Target, a DUF4377 domain-containing protein from Pseudomonadota (possibly one domain of it): MRKIIFTAAMLLALTACKDGTDSRLMDAAKHTDFIGDPSSVQFRNVADGAPGVICGEVKYQTADGRWVEWAPFILQTRALELRDRYSDSPVDELNEKLCNP
Starting antibody, heavy and light variable domains: VH: EVKLVESEGGLVQPGSSMKFSCTASGFTFSNYYMAWVRQVPGKGLEWVANIRGSGSSTDYLDSLKSRFIISRDNAKNILYLQMSSLKSEDTATYYCARLYPFGTLAYWGQGTTLTVSS VL: DIVMTQSQKFMSTSVGDRVSVTCKASQNIDINVAWYQQKPGQSPKALIYSSFIKASGVPDRFTGSGSGTDFTLTINNVQSEDLAYFCQQNYDDPYTFGGGTKLEIK

Co-folded model of the target and the binder:
């Protein structure tokens, strides 16, 4: 119990940061128009960027059931922004400034 | 070229209803959140409502929820604002806007003026 | 709702000056602030988003800074067409605006 609690407390602290991030990412998937099935999402290479910014890659299913593999994303507000899909934004510059400050 | 054109404004009496439209061109309309923002003379900008690209989700300024309805027709590339039970404080210039990444309003229409007066 | 406060409604300045327009959020919004410029008779124009990122085509004399609750738009080399500036939070719905700051050019 004591060693397990200490190890669990360390894991829970890491898991709590991870859980908080996981909860925010799942909420963001629900707020992201191009994600057809928020329950389908998978994340990898998730890291913090600028204050309040999360970056990584997302795998998801569109509304018509097509899979998109490991698209780069930026999460700053409440919805995911895909770093390589936003035609009206300099997404590469956003990635440098927001994800690699 | 992104272009947003609001329908003609007007003068109406308190209690009336009115509907604005905004015709969009130069982008894939259904991919973007759209918003209505109004500017009250002498007071500045006030966010009215926004709507998801699919139309499936809407958000409103709390004080307007019961009287204003935002909607869109993605087949026609038109954004709408239905306003009912109009009051004198609804007098403003109304702007159609497209959201930029992270909720910024980068593209604005020219604005259309509603005057509510007895 | 998140309140955005621009405490200075008017600022007197001269062409060529450096001015700082401030905005305070009623809660932590991280970097989720945008700045807009409005000239007389025109629609607002986005200048800054994500607190510090210039919008496309915006001159280098405009810079943004801050995180949390306190935000600043710095305008170097003020020009005769620099008139009104608004902040906006885009952290949570409804995406509220500050009351605006008007520059009076001497």
């Amino acid at each position: 119990m004591r060693k397990i609690i200490f190890t669990a407390a360390m894991l829970l602290a890491l898991t709590a940061c991870k859980d908080g991030t996981d909860s925010r990412l799942m909420d963001a998937a629900k707020h992201t128009d191009f994600i057809g099935d928020p329950s389908s999402v998978q994340f990898r290479n998730v890291a913090d960027g600028a204050p309040g910014v999360i970056c990584g890659e997302v795998k998801y299913q569109t509304a018509d059931g097509r899979w998109v593999e490991w698209a780069p994303f930026i999460l700053q507000t409440r919805a995911l922004e895909l770093r390589d899909r936003y035609s009206d934004s300099p997404v590469d510059e956003l990635n440098e400034k927001l994800c690699n400050p | 070229e992104v272009k947003l054109v609001e329908s003609e404004g007007g003068l109406v009496q308190p209690g009336s209803s009115m509907k604005f439209s905004c015709t969009a061109s130069g982008f894939t309309f259904s991919n973007y959140y759209m918003a209505w923002v109004r500017q009250v003379p002498g007071k500045g900008l006030e966010w009215v409502a926004n709507i998801r690209g699919s139309g499936s989700s809407t958000d409103y300024l709390d004080s307007l929820k019961s009287r204003f309805i935002i909607s869109r027709d993605n087949a026609k590339n038109i954004l709408y604002l239905q306003m009912s039970s109009l009051k004198s404080e609804d007098t403003a210039t109304y702007y159609c806007a497209r959201l930029y990444p992270f909720g910024t309003l980068a593209y604005w229409g020219q604005g259309t003026t509603l005057t509510v007066s007895s | 709702d998140i309140v955005m406060t621009q405490s200075q409604k008017f600022m007197s300045t001269s062409v060529g000056d450096r001015v700082s327009v401030t905005c305070k959020a009623s809660q932590n919004i991280d970097i989720n602030v945008a700045w807009y410029q409005q000239k007389p008779g025109q629609s607002p124009k986005a200048l800054i988003y994500s607190s510090f990122i210039k919008a496309s085509g915006v001159p280098d004399r405009f810079t943004g800074s801050g995180s949390g609750t306190d935000f600043t738009l710095t305008i170097n080399n003020v020009q005769s067409e620099d008139l009104a500036y608004f902040c906006q939070q885009n952290y949570d719905d409804p995406y509220t605006f500050g009351g605006g700051t008007k520059l009076e050019i001497k």

Residues are numbered sequentially along each chain. All structures and outcomes here come from computer models, and no claim about binding has been tested at the bench.

The site on the target mixes two characters. Target I74, L94 and L98 offer greasy surface, with Q76 and T77 beside them. Around this lie acidic residues, D33, E81 and D88, and the basic K97. In the starting model, heavy-chain F102 sits against the greasy part, heavy-chain R52 and R98 pair with D33 and D88, and the light chain covers Q76, L94, K97 and L98. This design is the first baseline.

Trial 1: what does the replacement Y32P do in the first heavy-chain loop? Y32 lies at the edge of the interface, only lightly touching target Y86, S87 and D88.
Result: predicted affinity falls, and the baseline stays. The model offers no dependable placement for P32, so its contacts can't be read. Losing a large aromatic side chain is a plausible cause.

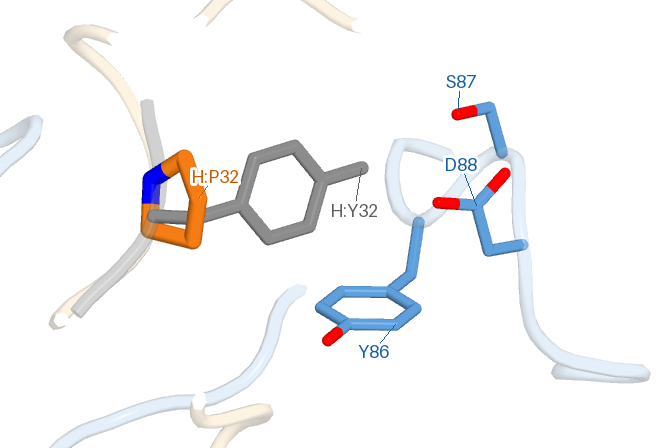
Heavy-chain Y32P, old side chain in gray and new in orange, with target Y86, S87 and D88 in blue. Dashes in these pictures mark polar contacts in a single prediction; only those that persist from model to model count as bonds in the text.

Trial 2: how does the replacement F102V fare in the third heavy-chain loop? F102 packs against target I74, Q76, T77, E81 and L98.
Result: the modelled interface deteriorates badly, and the baseline stays. No trustworthy contacts emerge for V102. Valine is still greasy but much smaller and not aromatic, so it probably fills this surface poorly.

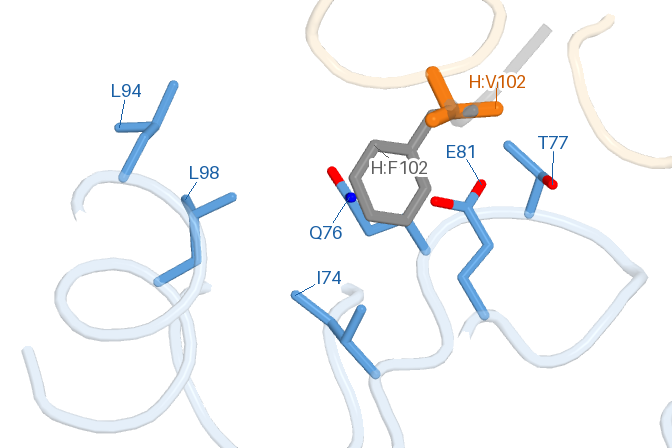
Heavy-chain F102V beside target I74, Q76, T77, E81, L94 and L98.

Trial 3: can the second light-chain loop take the replacement S50N? S50 hydrogen-bonds to target Q76.
Result: the replacement is predicted to weaken binding severely, so the baseline is unchanged. The position of N50 is too uncertain to interpret. Asparagine can also hydrogen-bond, so its larger size is the likelier problem.

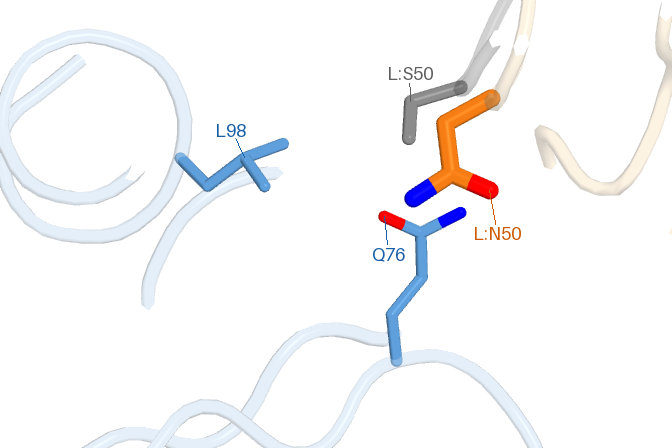
Light-chain S50N, laid onto the earlier pose, with target Q76 and L98.

Trial 4: what if F102Y and Y107H are made together in the third heavy-chain loop? F102 has the broad packing described above, while Y107 only grazes target D88.
Result: predicted affinity drops steeply, and neither replacement is kept. The model can't place either new side chain reliably. Tyrosine's added hydroxyl may suit the greasy surface poorly, but the pairing leaves the blame unassigned.

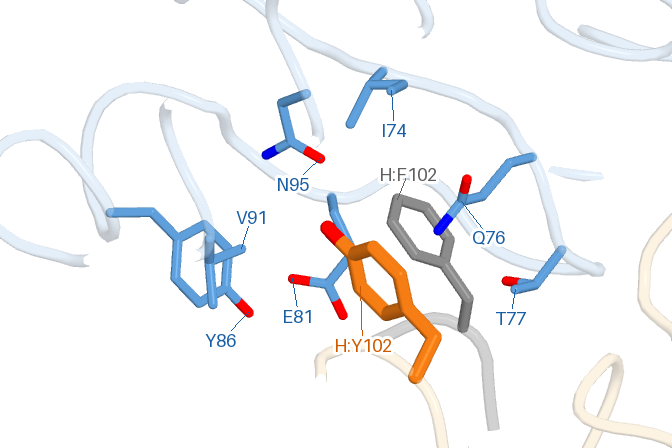
Heavy-chain F102Y with target I74, Q76, T77, E81, Y86, V91 and N95.

Trial 5: how does the heavy-chain pair Y32M and P101Q compare? Y32 touches Y86, S87 and D88 lightly, and P101 packs against target E81.
Result: the pair is predicted to diminish binding, and the baseline holds. Neither M32 nor Q101 gets a clear position. The loss of an aromatic at 32 may contribute, though the two effects can't be separated.

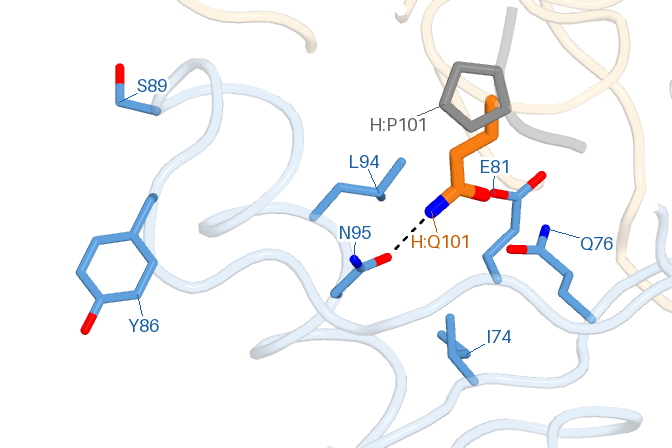
Heavy-chain P101Q with target I74, Q76, E81, Y86, S89, L94 and N95.

Trial 6: would a positive charge serve at heavy-chain position 100, through Y100K? Y100 packs against target D88 and S89.
Result: predicted affinity decreases greatly, and the baseline remains. K100 has no settled contacts in the model. Lysine's charge is opposite to D88's, yet that evidently doesn't make up for what is lost, perhaps the aromatic ring.

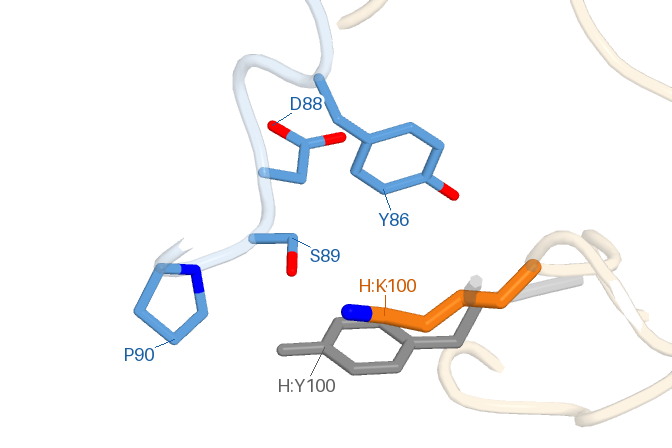
Heavy-chain Y100K, laid onto the earlier pose, with target Y86, D88, S89 and P90.

Trial 7: what follows from the replacement D92W in the third light-chain loop? D92 forms a salt bridge with target R78.
Result: the modelled interface worsens markedly, so D92 stays in the baseline. W92 can't be located with confidence. Tryptophan is bulky and uncharged, so it can't replace the salt bridge.

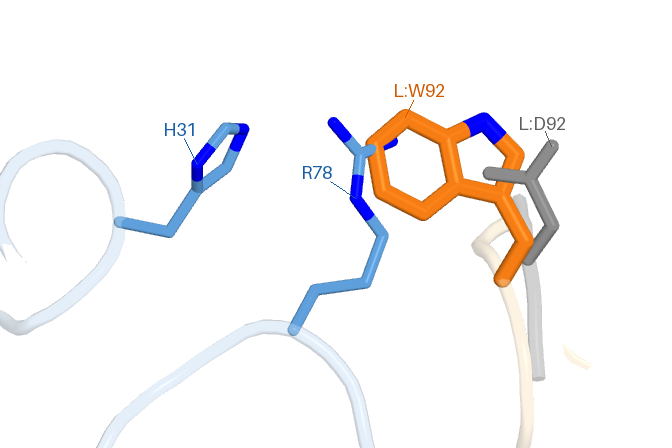
Light-chain D92W, laid onto the earlier pose, with target H31 and R78.

Trial 8: what does the replacement N32T change in the first light-chain loop? N32 hydrogen-bonds to both the side chain and the backbone of target Q76.
Result: predicted affinity rises, and this design becomes the new baseline. T32 itself makes only slight contact with Q76 and T77, so the gain isn't explained by its own contacts. Elsewhere, heavy-chain F102 adds packing on L94 and a hydrogen bond from its backbone to E81. The smaller threonine may let the chains settle better.

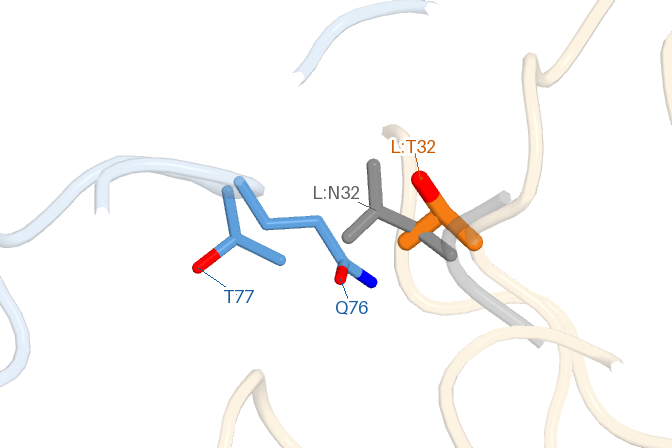
Light-chain N32T with target Q76 and T77.

Trial 9: is there room for the replacement I53F in the second light-chain loop? I53 packs against target L94, K97 and L98.
Result: the replacement is predicted to weaken binding sharply, and the baseline stands. F53 finds no reliable position. Phenylalanine is also greasy, so its extra bulk is the likelier difficulty.

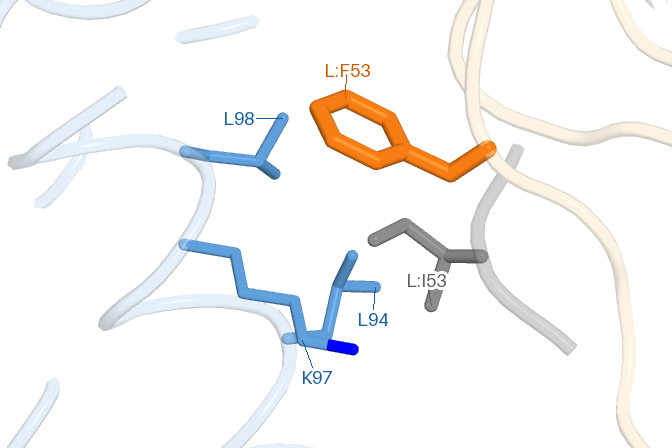
Light-chain I53F with target L94, K97 and L98.

Trial 10: what about a larger aromatic in the same loop, F52W? In the current baseline, F52 packs on target L98.
Result: predicted affinity falls a long way, leaving the baseline as it was. The model is unsure where W52 goes. Both side chains are aromatic, which again points to size as a possible reason.

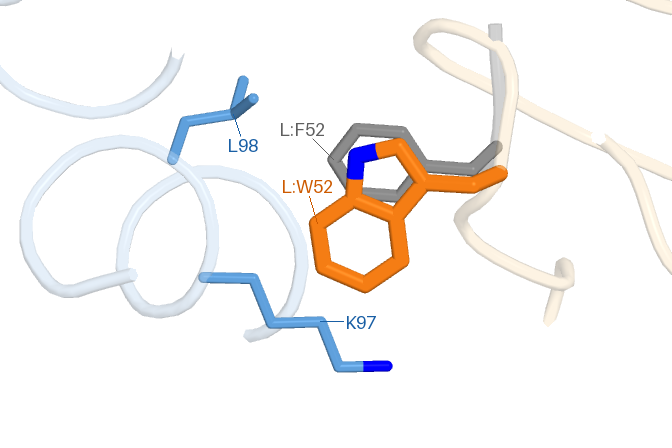
Light-chain F52W with target K97 and L98.

Trial 11: what does the heavy-chain pair S54L and P101I do? S54 has no lasting contact with the target, while P101 packs on E81 and L94.
Result: the pair is predicted to strengthen binding, and both replacements enter the new baseline. I101 keeps E81 and L94, adds packing on Y86 and P90, and gains a hydrogen bond from its backbone to Y86. L54 still has no lasting contact. Isoleucine's larger greasy side chain may help, but a share for S54L can't be ruled out.

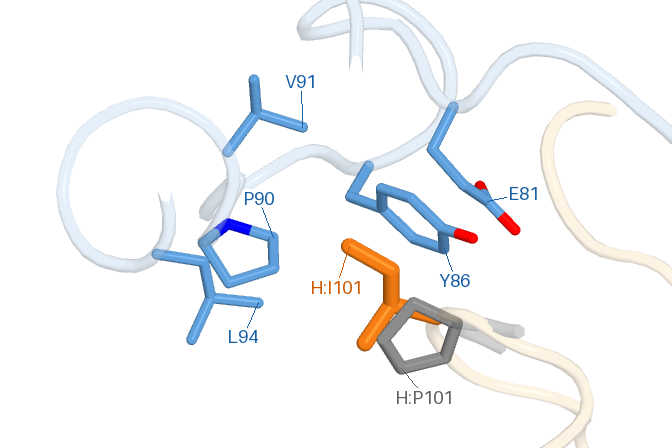
Heavy-chain P101I with target E81, Y86, P90, V91 and L94.

Trial 12: how does the heavy chain respond to R52S together with I101P? R52 packs on target D33 and forms a salt bridge with it; I101 has the wide contacts just described.
Result: predicted affinity is essentially unchanged, and the baseline is kept. S52 hydrogen-bonds to D33, but P101 retains only a slight touch on E81. Meanwhile N31 hydrogen-bonds to the backbone of R85, L54 packs on D33, and R98 forms a salt bridge with D88. These gains may offset the losses.

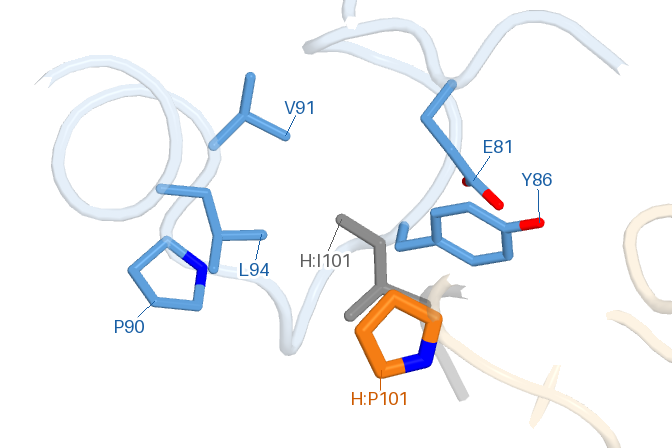
Heavy-chain I101P with target E81, Y86, P90, V91 and L94.

Trial 13: does trimming the first light-chain loop through I31V matter? I31 packs against target P51, V53 and Q76.
Result: the modelled interface deteriorates heavily, and I31 stays in the baseline. V31 has no dependable contacts. Valine is only slightly smaller, so lost packing is a possible reason but hardly a full account of so large a drop.

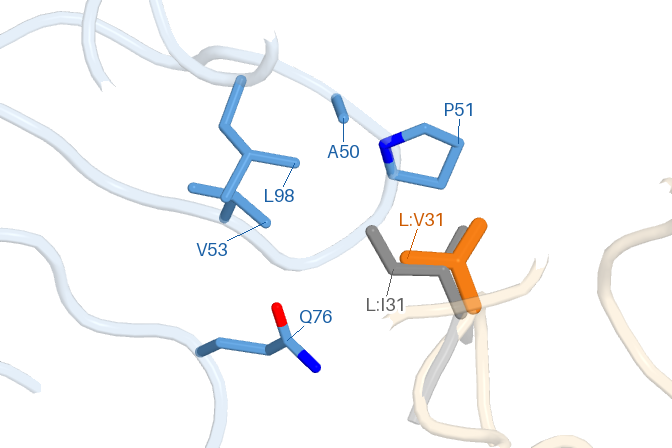
Light-chain I31V, laid onto the earlier pose, with target A50, P51, V53, Q76 and L98.

Trial 14: what does an acidic residue do at light-chain position 49, through Y49E? Y49, a framework residue, packs against target L94.
Result: the replacement is predicted to diminish binding greatly, and the baseline doesn't move. E49 can't be placed securely. A charged side chain is a poor match for greasy L94.

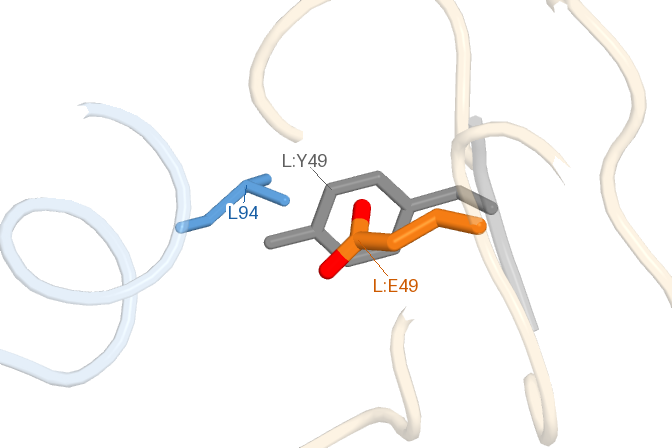
Light-chain Y49E with target L94.

Trial 15: how does light-chain position 32 take a greasy residue, T32I? T32 lightly touches target Q76 and T77.
Result: predicted affinity plunges, so T32 is retained. No credible contacts appear for I32. Isoleucine can't hydrogen-bond through its side chain, which may suit polar Q76 and T77 badly.

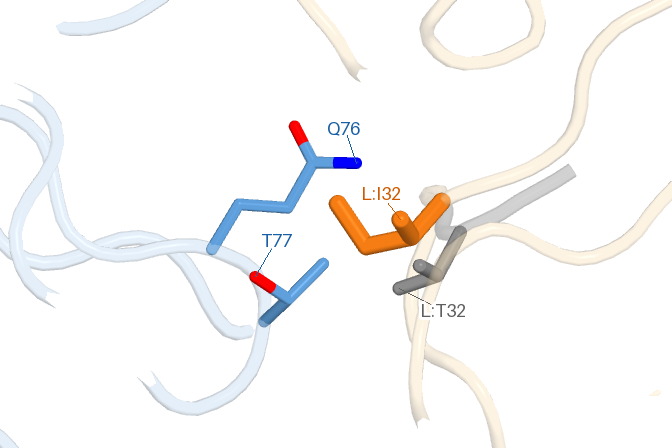
Light-chain T32I, laid onto the earlier pose, with target Q76 and T77.

Trial 16: what does the replacement G53P bring to the second heavy-chain loop? G53 makes only slight contact with target D33.
Result: the modelled interface improves, and P53 joins the baseline. P53 now packs on D33, as a residue with a side chain can. Y100 gains packing on D88, light-chain F52 on K97, and light-chain S67 on P51. In exchange, R52 loses its salt bridge with D33, Y100 its packing on P90, and I101 its backbone hydrogen bond to Y86. On balance, the gains seem to outweigh the losses.

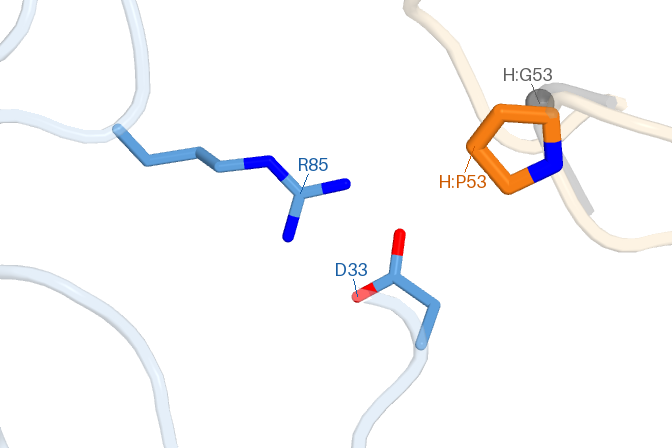
Heavy-chain G53P with target D33 and R85.

The best design overall carries heavy-chain G53P, S54L and P101I plus light-chain N32T, and its predicted affinity is far above the starting antibody's.
Best design, heavy and light variable domains: VH: EVKLVESEGGLVQPGSSMKFSCTASGFTFSNYYMAWVRQVPGKGLEWVANIRPLGSSTDYLDSLKSRFIISRDNAKNILYLQMSSLKSEDTATYYCARLYIFGTLAYWGQGTTLTVSS VL: DIVMTQSQKFMSTSVGDRVSVTCKASQNIDITVAWYQQKPGQSPKALIYSSFIKASGVPDRFTGSGSGTDFTLTINNVQSEDLAYFCQQNYDDPYTFGGGTKLEIK

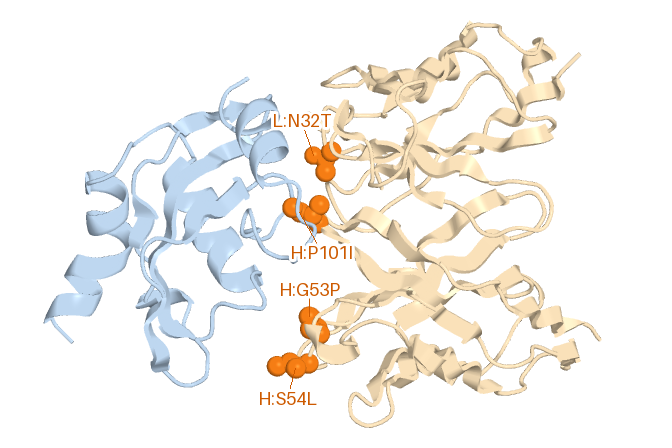
The whole complex, target in pale blue and binder in pale orange, with the side chains that differ from the start as orange spheres.

What, then, do the predictions favor against this target? At the greasy surface around I74, L94 and L98, they favor heavy-chain F102: valine fails there, and tyrosine fails in a pair. Light-chain I31, F52 and I53 want greasy side chains of just their present size, since one smaller and two larger substitutes all do badly. Y49 is best left aromatic rather than acidic.

Near Q76, small polar residues do best: serine at light-chain 50, and threonine at 32 over both asparagine and isoleucine. Along the acidic edge, aromatic Y100 is favored over lysine despite nearby D88, and Y32 also looks worth keeping. Proline at heavy-chain 53 suits D33. Isoleucine at 101 looks promising, but it was only tried alongside other changes, as was serine at 52, so neither lesson is firm. Light-chain D92 is better kept than swapped for tryptophan, although its salt bridge with R78 isn't among the final model's confident contacts.

The things to avoid are extra bulk in the second light-chain loop, charge against greasy L94, and the assumption that an opposite charge can stand in for an aromatic ring.